# Nanobody mutations against a DUF6504 domain-containing protein

The target was a DUF6504 domain-containing protein from Eubacteriales.

Target sequence: MSKLIDKPIKVQVSGTLNASIPNPVAFRYRDSTFAIRVVEEWKDTGEWWNDEAEKIFYRVAAASPPDDDGRAGARLFEIYQDTRTKRWYLYKAYD

Starting nanobody, numbered sequentially rather than by an antibody scheme: QVQLQESGGGSVQAGGSLTLSCAASGYTSSIELMGWFRQAPGKENEGVAAIVIKNGATTYADSVKGRFTISRDNAKDTVYLRMNSLKPEDTAIYYCASILDEPGYLSLKRYWGQGTQVTVSS

All structures and mutational effects described here were computed, not measured in experiments.

## CDR2, CDR3 and the target strand around V11

Round 1 combined A57G and T58A in CDR2 with I99H in CDR3, and was predicted to be strongly deleterious. A57 had rested against target A63, S64 and P65, T58 had grazed target A63, and I99 had lain against target Q12. The variant could not be placed reliably on the target, so no single mutation could be blamed.

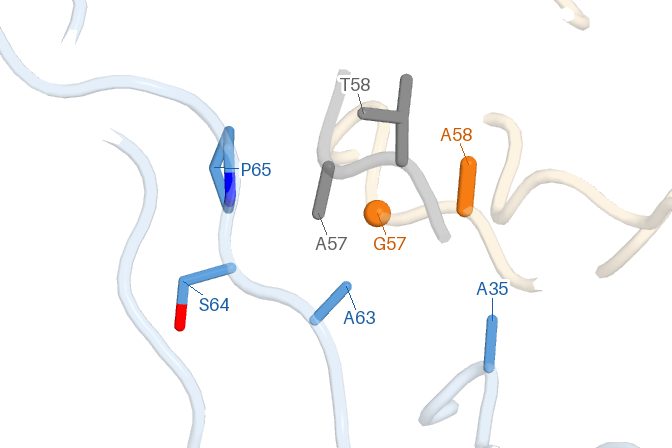
A57G and T58A near target A35 and A63 to P65, with old side chains gray, new ones orange and target residues blue. In every panel, a dashed line is a polar contact in that particular model; only those that persist from model to model count as bonds in the text.

In round 2, the CDR3 mutation S107N was predicted to boost binding. Serine had only brushed target K10 and V11, whereas asparagine packed against V11 and hydrogen-bonded to its backbone. The longer amide side chain probably reached a backbone group that serine could not. This design became the reference, the best so far and the basis for further mutations.

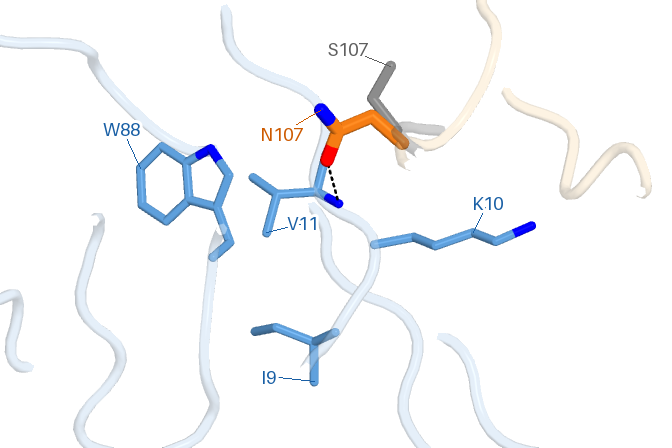
S107N beside target I9, K10, V11 and W88.

Round 3 introduced I99L, Y105F and L108V into CDR3, with a strongly negative predicted effect. L108 had nestled against two target strands, K10 to Q12 and A26 to R28, while its backbone paired with target V11. No dependable pose emerged. The shorter, branched valine may have filled that site poorly, although its effect was not isolated.

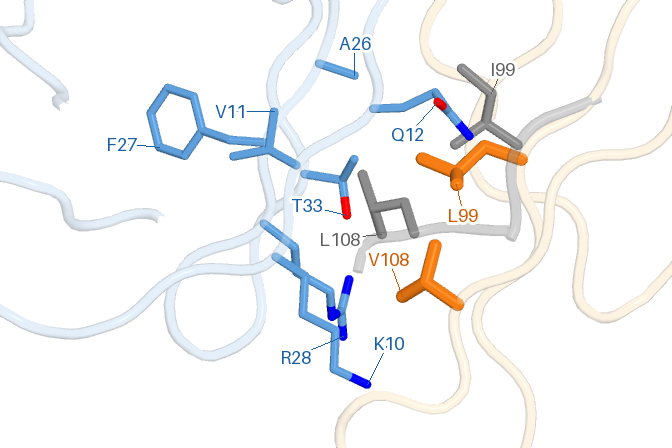
L108V and I99L overlaid on the earlier pose, with target K10 to Q12 and A26 to R28.

N107E, in round 4, was predicted to diminish binding. Glutamate lost the hydrogen bond and packing at target V11, leaving only glancing contact. Unlike asparagine, a charged glutamate side chain cannot donate a hydrogen bond, which may explain the difference. The reference kept N107.

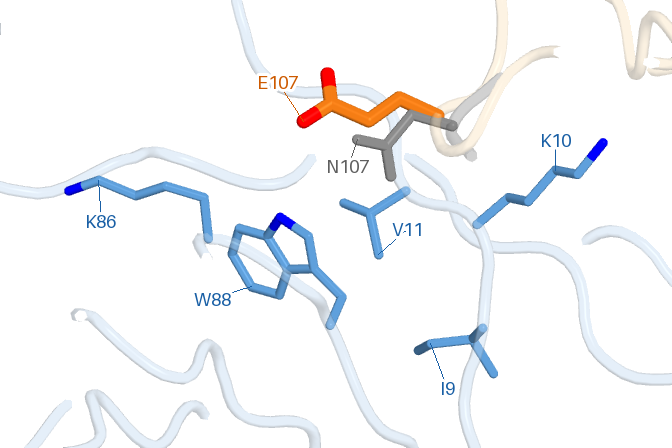
N107E near target I9, K10, V11 and W88.

## Around target K10, R28 and A35

Round 5 brought together E32D in CDR1 and D101E and L108Q in CDR3, and was predicted to be highly deleterious. E32 had formed a salt bridge with target R28, and D101 with both target K10 and R28. The variant had no reliable pose. Resizing the acids may have misaligned these bridges, and polar glutamine may have been a poor substitute for leucine.

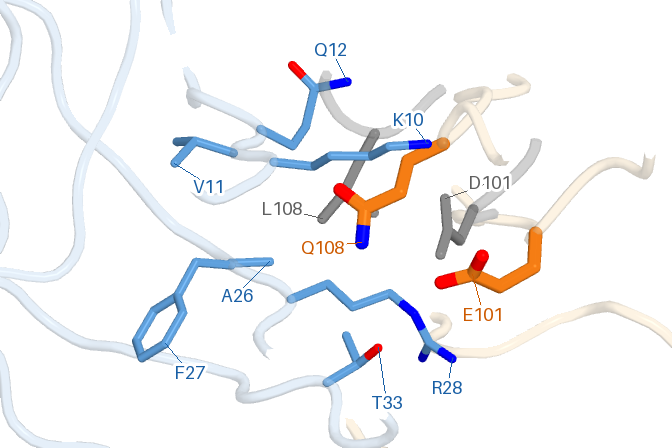
L108Q and D101E overlaid on the earlier pose, with target K10 to Q12 and A26 to R28.

The predicted effect of T59I, the CDR2 mutation of round 6, was positive. Threonine had packed against target A35 alone, while isoleucine extended to target I36 and R37. A larger nonpolar side chain apparently covered this strand better, and I59 joined the reference.

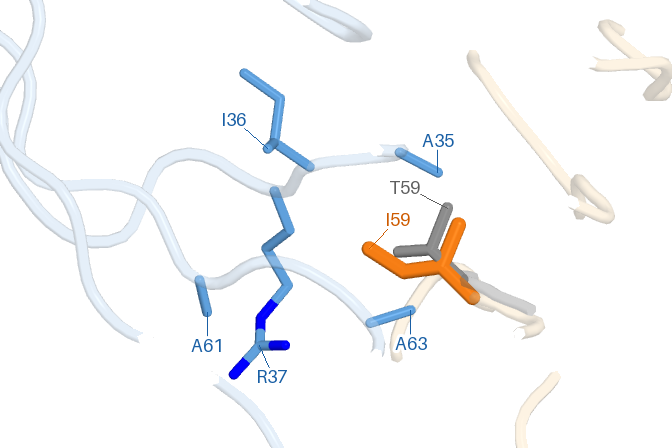
T59I beside target A35, I36 and R37.

Round 7 tried T58S, Y105N and K109N, which together were predicted to be neutral and were not kept. Binder positions 58 and 109 stayed at the fringe of the interface. Position 105 still bonded to target K10 through its own backbone, which probably made the tyrosine ring dispensable.

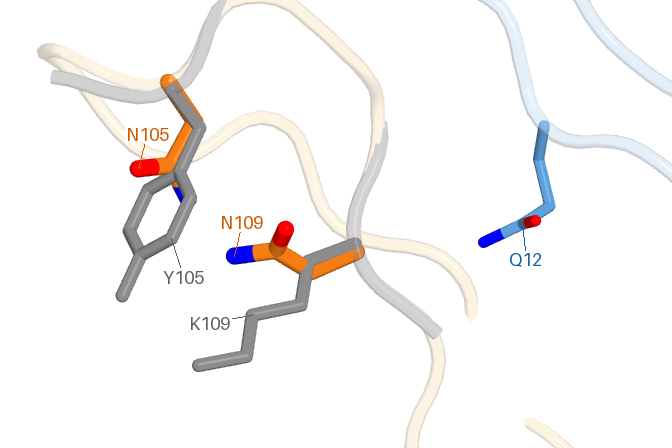
Y105N and K109N, shown with target Q12.

In round 8, D101R was predicted to diminish binding sharply. Aspartate had bridged target K10 and R28, and with arginine there was no convincing pose. Placing a bulky positive side chain beside two positive residues probably exchanged attraction for repulsion and crowding.

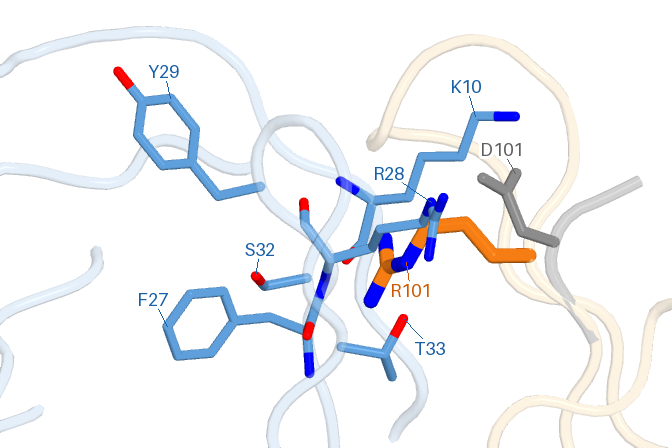
D101R overlaid on the earlier pose, near target K10, R28 and T33.

Round 9 made the single mutation T58V, with no appreciable predicted effect. Valine skimmed target A63 just as threonine had, suggesting that the hydroxyl contributed little. A close approach between the like charges of binder K65 and target R37 disappeared without evident benefit, and the reference stood.

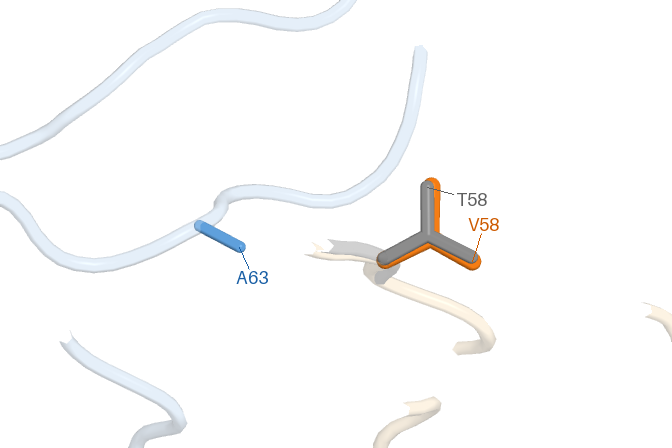
T58V next to target A63.

N55F, T58S and D101E, combined in round 10, were predicted to be deleterious. E101 kept the salt bridge to target K10 but lost the one to R28, suggesting that length mattered as well as charge. In CDR2, both position 55 and A57 lost their packing against target P65, and the phenylalanine merely grazed target P66. Either loop could have accounted for the decline.

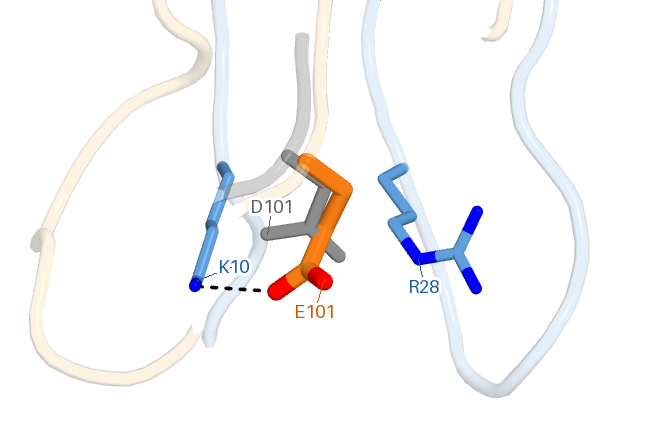
D101E with target K10 and R28.

## CDR3 along target Q12 and R87

Round 11 changed CDR3 with Y105S, L106I and R110A, a combination predicted to be beneficial. I106 settled against target R87, which leucine had hardly reached, and S105 kept the backbone bond to target K10. A110 gave up arginine's bond to the backbone of target V13 but bonded to target Q12 through its own backbone, as L108 ceased to do so. In the binder framework, F37 gained contact with target V25, and E44 a hydrogen bond to target T16. All three mutations entered the reference, their separate contributions unknown.

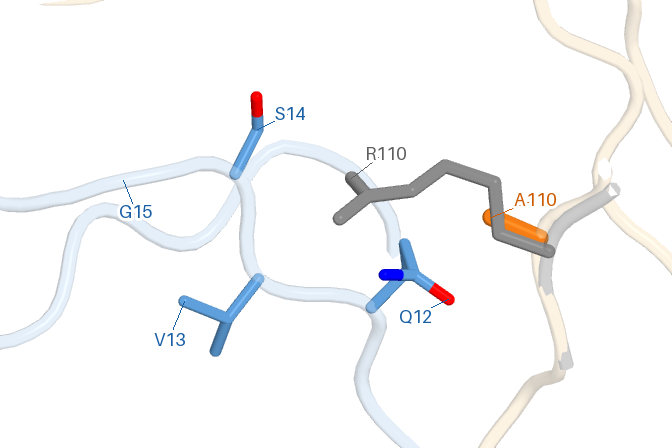
R110A beside target Q12, V13, S14 and G15.

For I106R, N107Y and L108S in round 12, the predicted effect was strongly negative. The original residues had contacted target R87, V11 and the neighbouring strand surface, and the variant could not be positioned with confidence. Plausibly, arginine repelled target R87, tyrosine could not reproduce asparagine's hydrogen bond, and serine left the leucine site underfilled.

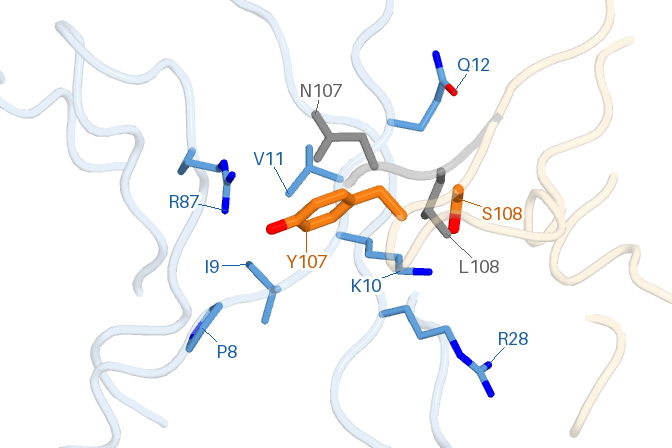
L108S and N107Y overlaid on the earlier pose, with target P8 to Q12, R28 and R87.

Round 13, comprising E102R, S105T and L108V, was predicted to diminish binding greatly. Binder positions 102 and 105 had held target K10 through their backbones, and no trustworthy pose remained. The recurrence of L108V cast suspicion on lost leucine packing, but a new positive charge near target K10 could also have contributed.

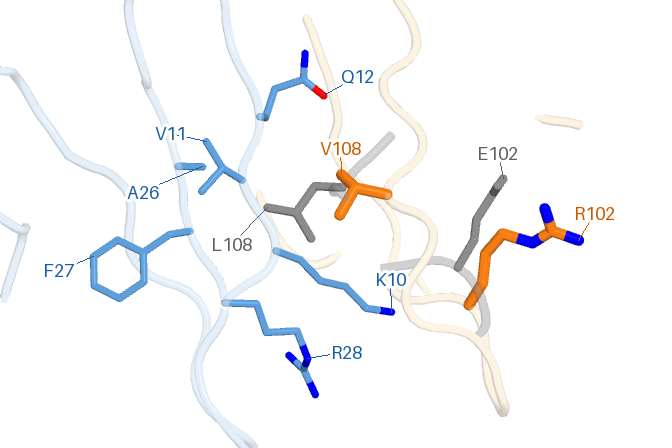
L108V and E102R overlaid on the earlier pose, with target K10 to Q12 and A26 to R28.

In round 14, K54T, I99Y and I106W were predicted to be severely deleterious. K54 in CDR2 had scarcely touched target D31, whereas I99 and I106 had packed against target Q12 and R87. Large aromatic rings may not have fitted those sites, though without a reliable pose this remained conjecture.

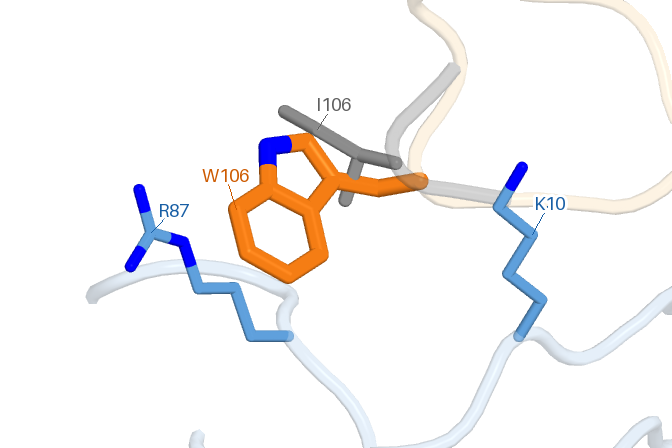
I106W near target K10 and R87.

## CDR2, its neighbours and the target loop at A63

Round 15 combined L33I in CDR1, A57N in CDR2 and S105E in CDR3, and was predicted to boost binding. N57 preserved the packing along target A63 to P65 and added a hydrogen bond to the A63 backbone. I33 reached target T33 as well as A35, while E105 kept its backbone bond to target K10 without forming a salt bridge.

Nearby, binder T58 paired backbone to backbone with target S64, I59 reached target A63, and I99 reached target A26, although N55 left target P65. The interface seemed to have settled more closely overall. No mutation could be credited alone, and all three were carried forward.

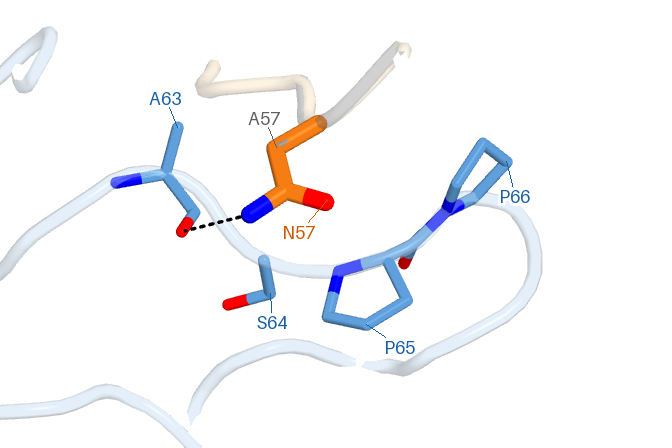
A57N beside target A63, S64, P65 and P66.

The predicted effect of A50G, T58S and I99L in round 16 was negative. L99 retained target Q12 but lost A26, and G50 in CDR2 gave up a faint contact with target A35. S58 preserved the backbone pairing. Hydrogen bonds from binder N57 and A110 also vanished, as did the contact of F37 with target V25, so small changes in shape may have shifted the whole fit.

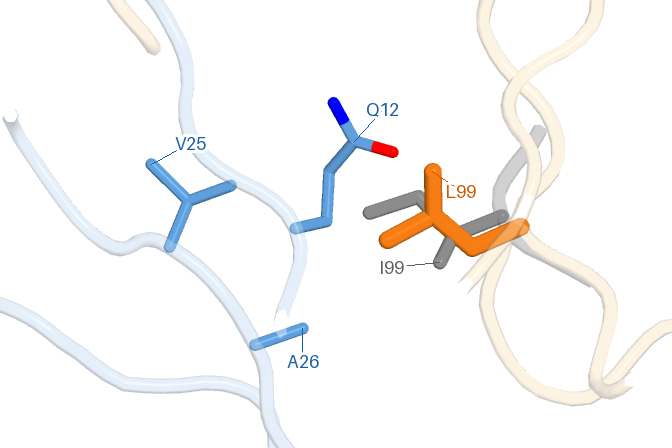
I99L with target Q12, V25 and A26.

Round 17 introduced E32S, K54R and N57Q, which were predicted to diminish binding substantially. S32 lost the salt bridge to target R28 and the hydrogen bond to target T33. Q57, perhaps too long, lost the bond to target A63, and binder T58 no longer paired with target S64. R54 bonded to the backbone of target D31 as lysine had in the reference. A new salt bridge from binder D62 to target R37 evidently did not compensate.

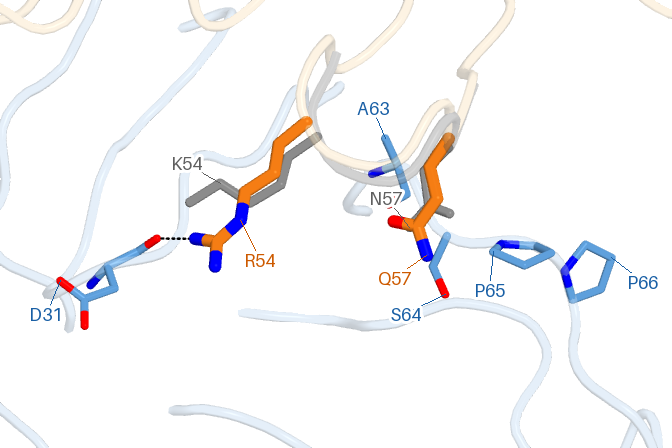
N57Q and K54R near target D31 and A63 to P66.

## The interface as a whole

The best design was the reference from round 15, predicted to bind far better than the start and modelled with a confident interface. It carried L33I, A57N, T59I, Y105E, L106I, S107N and R110A.

Final sequence: QVQLQESGGGSVQAGGSLTLSCAASGYTSSIEIMGWFRQAPGKENEGVAAIVIKNGNTIYADSVKGRFTISRDNAKDTVYLRMNSLKPEDTAIYYCASILDEPGEINLKAYWGQGTQVTVSS

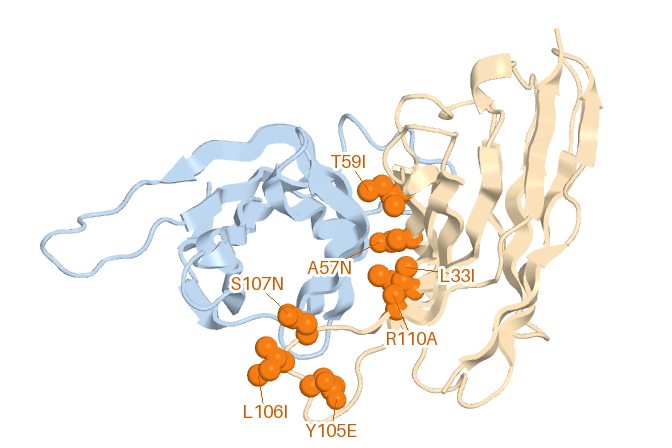
The final complex, with the target pale blue, the binder pale orange and side chains that differ from the start as orange spheres.

The predictions favored acidic binder residues facing the target's positive charges: aspartate at 101 for K10 and R28, and glutamate at 32 for R28. They favored aliphatic side chains for packing, with leucine at 108 across two target strands and isoleucine at 33, 59, 99 and 106. Asparagines at 57 and 107 supplied hydrogen bonds to the target backbone. Of these choices, only I59, D101 and N107 were supported by single mutations. Binder positions 58 and 105 bonded through their backbones and tolerated several side chains.

The predictions disfavored a positive charge at 101 and glutamate at 107. Every combination that replaced E32, I99 or L108 also fared worse, even when the replacement was chemically similar, so the favored binder kept these side chains and gained contacts around them.